The target is a bacterial Fido domain-containing protein.

Target sequence: MKYMTAEQVLFIHARIIDESGGAHGVREVGLLKSAIGRPQATFDKRDLYHDVWHKAAALMESLIGNRPFIDGNKRTSLASAALFLRRNGFRLNSEQQGIESFTLDMALKKISIEDAAAWLKQQAVRSE

Starting nanobody, numbered sequentially along its chain: EVQLVESGGGLVQAGGSLRLSCVASGITISDDTLAWYRQPPGNERDWVATIEGGSTKYADSVKGRFTVSRDNAKNTLYLQMNSLEPEDTATYYCWDFEEDIWGQGTLVTVSS

Modelled complex:
Amino acid sequence: MKYMTAEQVLFIHARIIDESGGAHGVREVGLLKSAIGRPQATFDKRDLYHDVWHKAAALMESLIGNRPFIDGNKRTSLASAALFLRRNGFRLNSEQQGIESFTLDMALKKISIEDAAAWLKQQAVRSE
Amino acid sequence: EVQLVESGGGLVQAGGSLRLSCVASGITISDDTLAWYRQPPGNERDWVATIEGGSTKYADSVKGRFTVSRDNAKNTLYLQMNSLEPEDTATYYCWDFEEDIWGQGTLVTVSS
Repeated sequence: MKYMTAEQVLFIHARIIDESGGAHGVREVGLLKSAIGRPQATFDKRDLYHDVWHKAAALMESLIGNRPFIDGNKRTSLASAALFLRRNGFRLNSEQQGIESFTLDMALKKISIEDAAAWLKQQAVRSE
Repeated sequence: EVQLVESGGGLVQAGGSLRLSCVASGITISDDTLAWYRQPPGNERDWVATIEGGSTKYADSVKGRFTVSRDNAKNTLYLQMNSLEPEDTATYYCWDFEEDIWGQGTLVTVSS
């Protein structure tokens, strides 16, 4: 399992702000590191998030919920999950219709991590 | 294995020029987003320049002085550094964004 690094997420954020606007900056670096580490979280020495889909959903949920950036937390969460999936053999079209309302539903806590994992699994395809 | 190896650093006088190279092995870099970072002595690693496809971006402190490029046939990333200043003194690293692979770094020292 290849996990995201702080450098990758910071790079994604900077690109998003440059392309679509908003304020640059990290609001709280500890919240960023906590969110990036969430997919590796364990309880009783077992992964809380047991597969690539649950780990991707956990990454998105924690970046959205922790809000480590001044702006662009939702867009960064989605792009980070897409790269996480790609590093693990799957591609997600981040421009796909329905993805905005999926991301918003996560931000409003209208869907669970279980539901988000199922949605990501349905939308992603195995990389060639 | 997959490696990025920087070279071309050294001691140079202010106003001088250096060309850094970053040779990739174990991967093909032609489709990747590549970047140069630098770490001044006793400081954090700072972004310098990025190349993605035909597009390049630069930190404000190096615009007009530094040029990032790549040679896909040689699987090599370059950083041409002109009009060097003492504040450019740092260890320079190349980075592959998609693979999350860093080089070992090459030291550039700019004397006044």

All structures and outcomes here are computed, and none has been tested by experiment.

The first round changes the binder's threonine 33 to glutamine in CDR1, where the threonine rests against target Phe11. By the model, the variant is much less likely to bind than the starting design, which remains the reference. No reliable pose emerges, perhaps because a long polar side chain fits poorly against the aromatic ring.

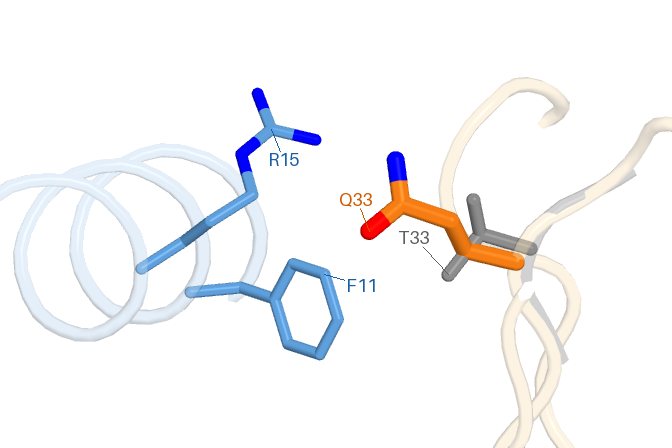
Threonine 33 to glutamine near target Phe11 and Arg15, with the old side chain gray, the new one orange and target residues blue. Throughout, dashed lines are the polar contacts of just the one model drawn; the text follows the consensus of the predictions, so the two can differ.

The second round combines glycine 54 to threonine in CDR2 with phenylalanine 97 to leucine and glutamate 98 to phenylalanine in CDR3. Gly54 has no lasting contact, and Glu98 only grazes target Gln8 and Arg87. Phe97 lies against target Gln8, Phe11, Ile12 and Leu83, its backbone hydrogen-bonded to Gln8. Computed binding goes up, and this design becomes the reference.

Thr54 stays clear of the target, Leu97 keeps the old contacts except Ile12, and binder Lys57 loses its salt bridge to target Asp18. Phe98 settles against target Leu83, Arg86 and Arg87, with backbone hydrogen bonds to Gln8 and Arg87. A ring suits leucine and the long arginine stems, though the gain cannot be assigned to one replacement.

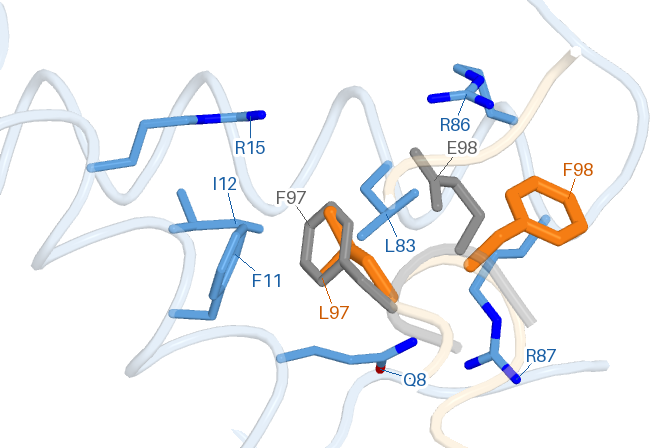
Phenylalanine 97 to leucine and glutamate 98 to phenylalanine, with target Gln8, Phe11, Leu83, Arg86 and Arg87.

Round three changes phenylalanine 98 to proline, at the site held against target Leu83, Arg86 and Arg87. This is expected to hurt badly, and the model finds no dependable pose. Proline removes the aromatic ring and the backbone NH while constraining the loop, any of which could be responsible.

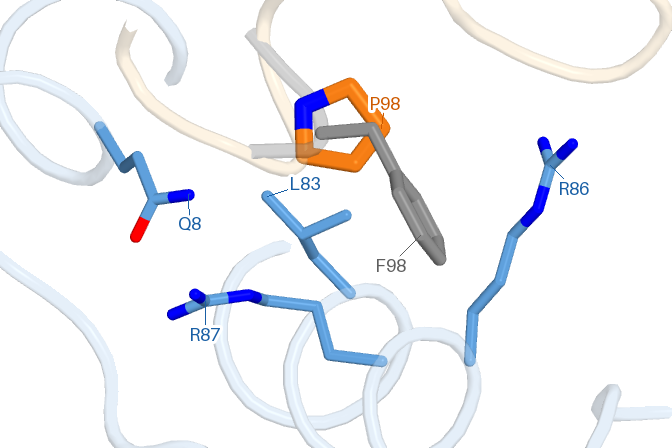
Phenylalanine 98 to proline, with target Gln8, Leu83, Arg86 and Arg87.

Round four brings aspartate 31 to serine, leucine 97 to phenylalanine and phenylalanine 98 to arginine. Asp31, in CDR1, brushes target Arg86, while the other two cover the patch around target Leu83. Computed binding drops sharply, leaving no trustworthy pose. Arg98 could be repelled by the target's arginines, but its effect is not isolated.

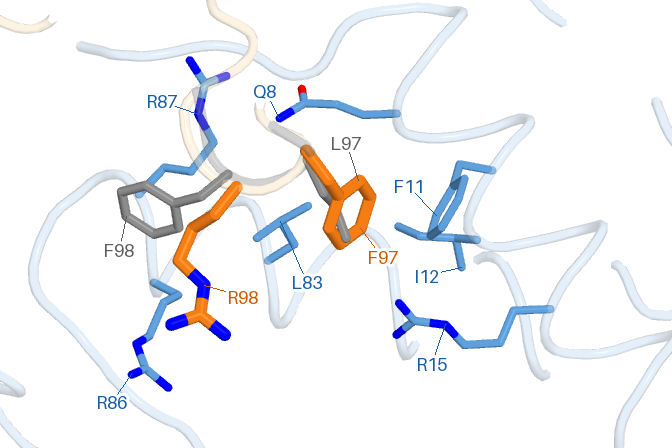
Leucine 97 to phenylalanine and phenylalanine 98 to arginine, with target Phe11, Leu83, Arg86 and Arg87.

In round five, the replacements are leucine 97 to proline, phenylalanine 98 to glycine and aspartate 100 to arginine. The first two residues share target Leu83, and Asp100 hydrogen-bonds to target Thr5 while touching Gln8. The model rates binding far less likely and cannot place the nanobody with confidence. Lost packing, altered loop shape and reversed charge may all contribute.

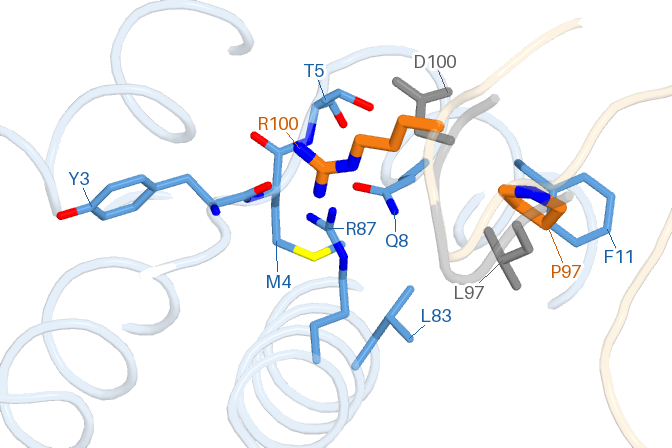
Aspartate 100 to arginine and leucine 97 to proline, overlaid on the earlier pose, with target Thr5, Gln8, Phe11 and Leu83.

Round six changes leucine 97 to methionine, phenylalanine 98 to glutamine and glutamate 99 to leucine. Beside the hydrophobic pair at target Leu83, Glu99 forms a salt bridge with target Lys2. Together the replacements are expected to hurt severely, and the pose is uncertain. Losing the ring is one plausible cause among several.

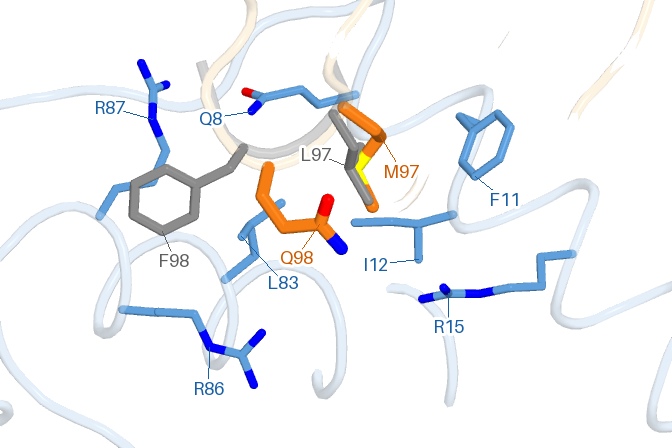
Leucine 97 to methionine and phenylalanine 98 to glutamine, with target Gln8, Phe11, Leu83 and Arg87.

Round seven tests aspartate 100 to leucine alone, where the aspartate meets target Thr5 and Gln8. Computed binding falls steeply, with no settled pose. Leucine has a similar shape but its side chain cannot hydrogen-bond, suggesting that polarity matters here.

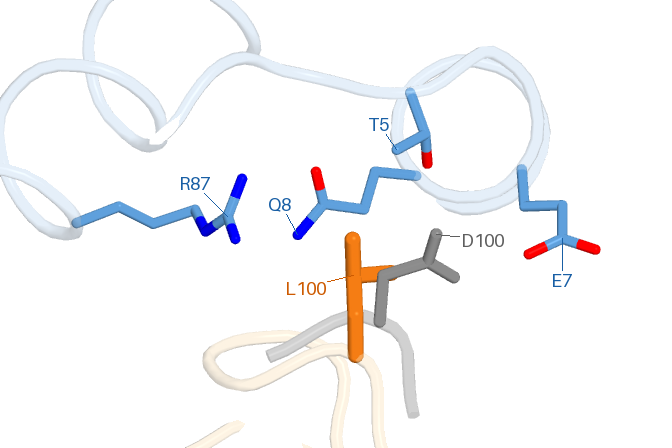
Aspartate 100 to leucine, with target Thr5, Glu7 and Gln8.

Round eight changes leucine 97 to glycine, at the position contacting target Gln8, Phe11 and Leu83. The variant is much less likely to bind, by the model, and lacks a reliable pose. Removing the side chain probably leaves a hydrophobic gap and loosens the loop.

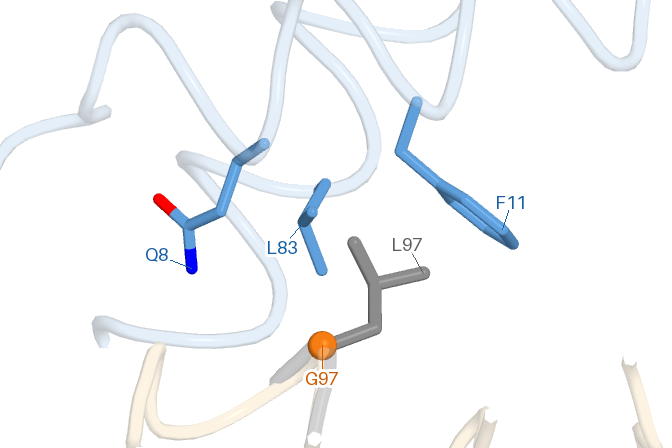
Leucine 97 to glycine, with target Gln8, Phe11 and Leu83.

Round nine changes glutamate 99 to aspartate, shortening the residue that pairs with target Lys2. The replacement is expected to help, and the variant becomes the reference. Asp99 makes only glancing contact with target Lys2, Gln8 and Arg87. The contacts do not explain the gain, but the salt bridge appears dispensable.

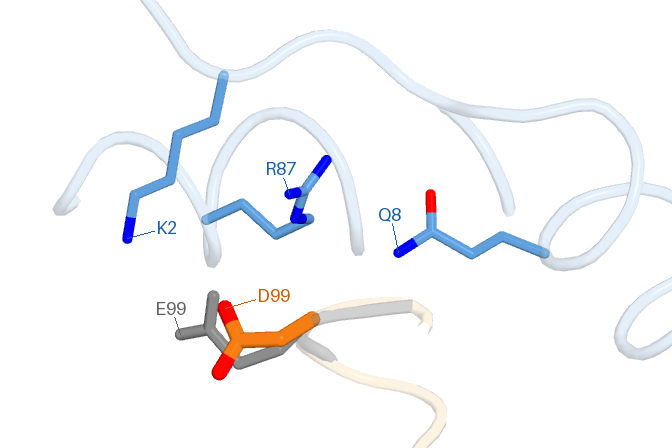
Glutamate 99 to aspartate, with target Lys2, Gln8 and Arg87.

Round ten combines glycine 53 to aspartate, leucine 97 to phenylalanine and phenylalanine 98 to tyrosine. Gly53, in CDR2, has no regular partner, while the other two hydrogen-bond through their backbones to target Gln8 and flank Leu83. Computed binding goes down.

Asp53 finds no partner, and Phe97 reaches target Ile12. Tyr98 touches Leu83 and Arg86 but lacks the earlier backbone bonds, while binder Trp47 leaves target Arg15. Binder Glu52 and Lys57 gain salt bridges to target Arg15 and Asp18, and Asp99 gains a backbone bond to Arg87, apparently without making up the loss.

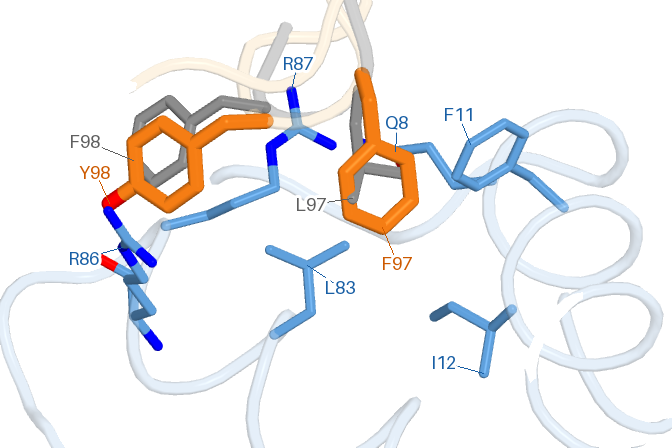
Leucine 97 to phenylalanine and phenylalanine 98 to tyrosine, with target Gln8, Ile12, Leu83, Arg86 and Arg87.

Round eleven tries threonine 33 to isoleucine, lysine 57 to tyrosine and leucine 97 to phenylalanine. Thr33 and Leu97 both touch target Phe11, and Lys57, in CDR2, skims target Glu19. By the model, binding becomes far less likely.

Ile33 still meets Phe11, Phe97 adds Ile12, and Tyr57 lies against target Arg15, which exchanges binder Trp47 for a salt bridge with Glu52. Binder Phe98 stops packing against target Arg87, and Asp100 sits near the like-charged target Glu7. The added bulk may shift the whole interface unfavorably.

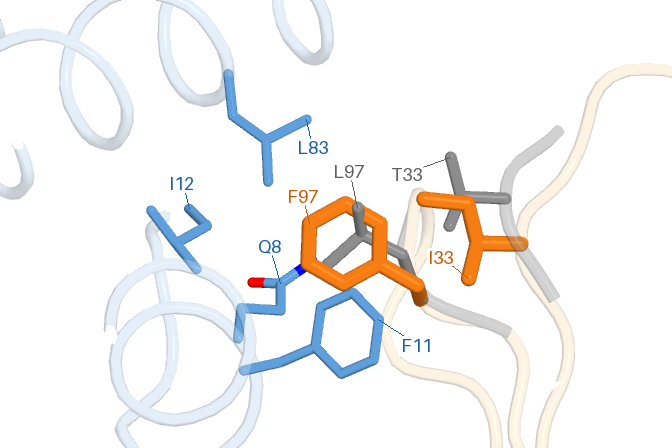
Leucine 97 to phenylalanine and threonine 33 to isoleucine, with target Gln8, Phe11, Ile12 and Leu83.

Round twelve isolates phenylalanine 98 to tyrosine, adding a hydroxyl to the ring beside target Leu83, Arg86 and Arg87. Computed binding goes down markedly. Tyr98 keeps the backbone bonds and gains a hydrogen bond to Arg86, but loses the packing on Arg87. Target Arg15 again trades binder Trp47 for Glu52. The hydroxyl may displace the ring at a cost that the new bonds cannot repay.

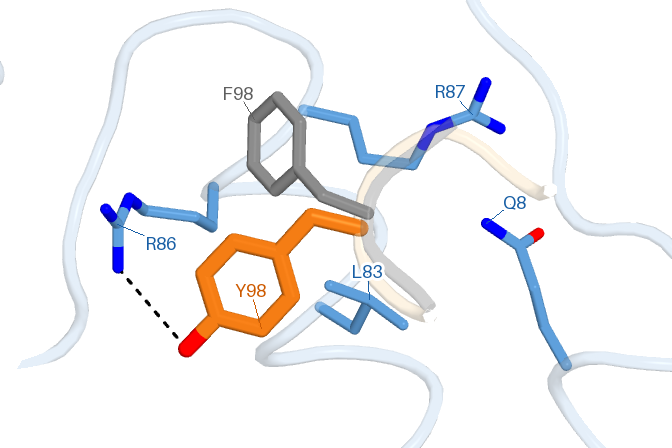
Phenylalanine 98 to tyrosine, with target Gln8, Leu83, Arg86 and Arg87.

Round thirteen changes leucine 97 to tryptophan, amid target Gln8, Phe11 and Leu83. This is expected to hurt greatly, and no convincing pose results. The site accommodates leucine or phenylalanine, so tryptophan is probably too large.

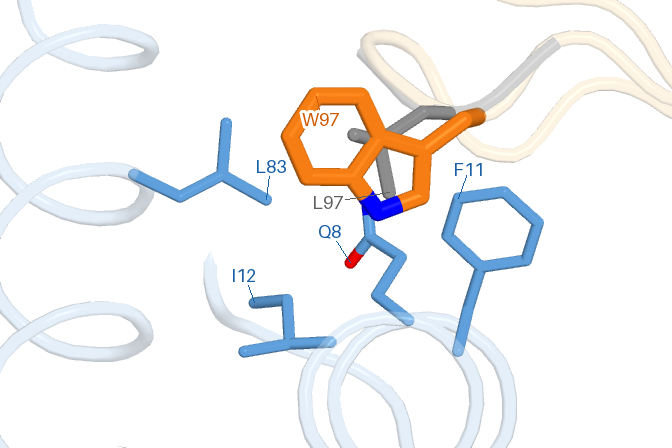
Leucine 97 to tryptophan, with target Gln8, Phe11, Ile12 and Leu83.

Round fourteen joins lysine 57 to arginine, phenylalanine 98 to leucine and aspartate 100 to lysine. Lys57 lightly touches target Glu19, Phe98 covers Leu83 and the neighboring arginines, and Asp100 contacts Thr5, Glu7 and Gln8. Computed binding plunges, and the pose is unresolved. Losing the ring or the bond to Thr5 could explain this, though the replacements cannot be separated.

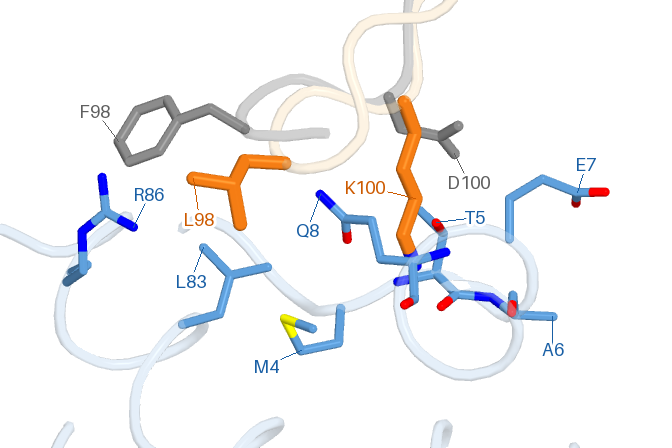
Phenylalanine 98 to leucine and aspartate 100 to lysine, overlaid on the earlier pose, with target Thr5, Glu7, Gln8, Leu83 and Arg86.

Round fifteen changes aspartate 99 to histidine, at a position just within reach of target Lys2, Gln8 and Arg87. The model makes this variant much less likely to bind. His99 only grazes Arg87, binder Phe98 loses its backbone bond to target Gln8, and binder Trp47 parts from target Arg15. An acid may better suit these basic surroundings or better support the loop.

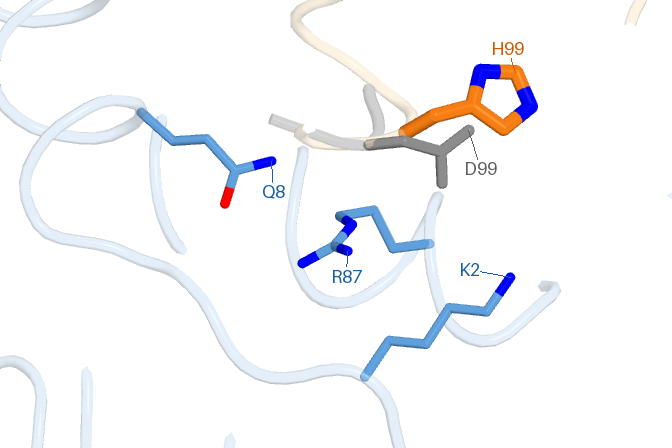
Aspartate 99 to histidine, with target Lys2, Gln8 and Arg87.

Round sixteen changes phenylalanine 98 to tryptophan, enlarging the ring at target Leu83, Arg86 and Arg87. It is expected to hurt substantially. Trp98 packs only against Arg86 and keeps the backbone bond to Arg87, but not to Gln8. Binder Trp47 leaves target Arg15, while Glu52 and Asp99 gain salt bridges to target Arg15 and Lys2. The larger ring seems unable to sit where phenylalanine does.

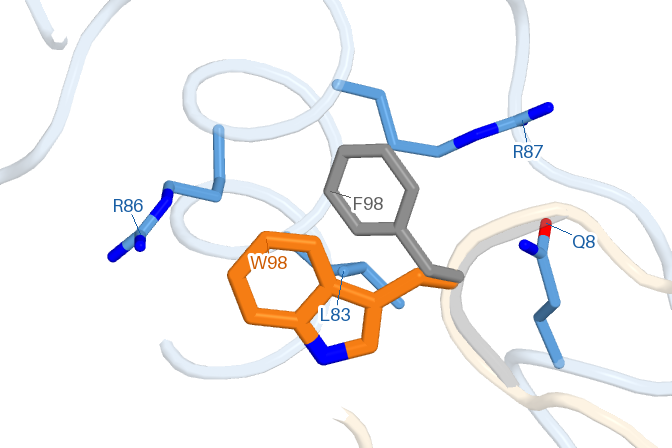
Phenylalanine 98 to tryptophan, with target Gln8, Leu83, Arg86 and Arg87.

Round seventeen changes threonine 50 to serine in CDR2, where the threonine contacts target Phe11. Computed binding goes up, making this the reference. Ser50 still touches Phe11. Dropping a methyl group may ease crowding, although the unchanged contact leaves the reason open.

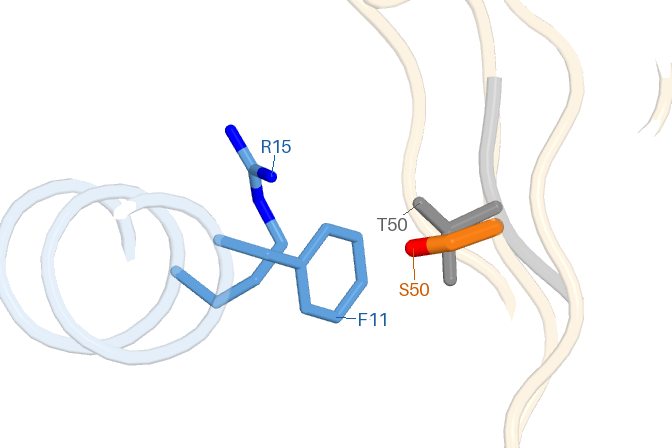
Threonine 50 to serine, with target Phe11 and Arg15.

The best design overall carries Ser50, Thr54, Leu97, Phe98 and Asp99. By the model, it is far more likely to bind than the starting nanobody, and its interface is predicted with confidence.

Final sequence: EVQLVESGGGLVQAGGSLRLSCVASGITISDDTLAWYRQPPGNERDWVASIEGTSTKYADSVKGRFTVSRDNAKNTLYLQMNSLEPEDTATYYCWDLFDDIWGQGTLVTVSS

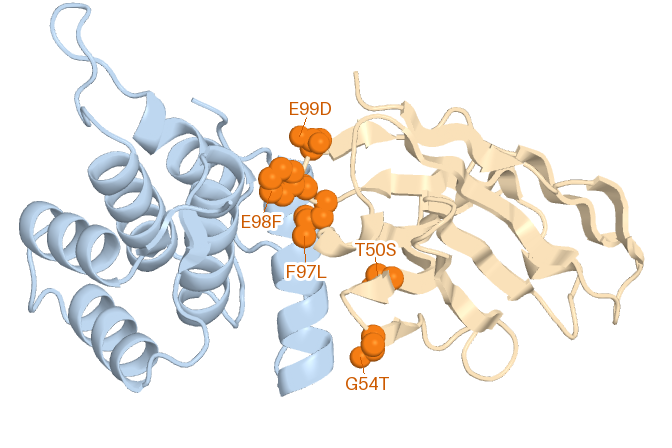
The final complex, with the target pale blue, the binder pale orange and side chains that differ from the start as orange spheres.

The predictions favor a close fit around target Phe11, supplied by binder Thr33, Trp47, Ser50, Trp95 and Leu97, with small side chains at 33 and 50 and a medium-sized hydrophobic one at 97. They favor phenylalanine at 98, lying against target Leu83, Arg86 and Arg87 while its backbone bonds to Gln8 and Arg87. Aspartate is preferred at 99, and also at 100, where it hydrogen-bonds to target Thr5. At the edges, binder Trp95 and Trp102 meet target Glu7, Trp47 meets Arg15, and Lys57 pairs with Glu19.

The predictions argue against glutamine at 33, glycine or tryptophan at 97, proline, tyrosine or tryptophan at 98, histidine at 99 and leucine at 100. They also discourage trading CDR3 packing and backbone hydrogen bonds for extra salt bridges.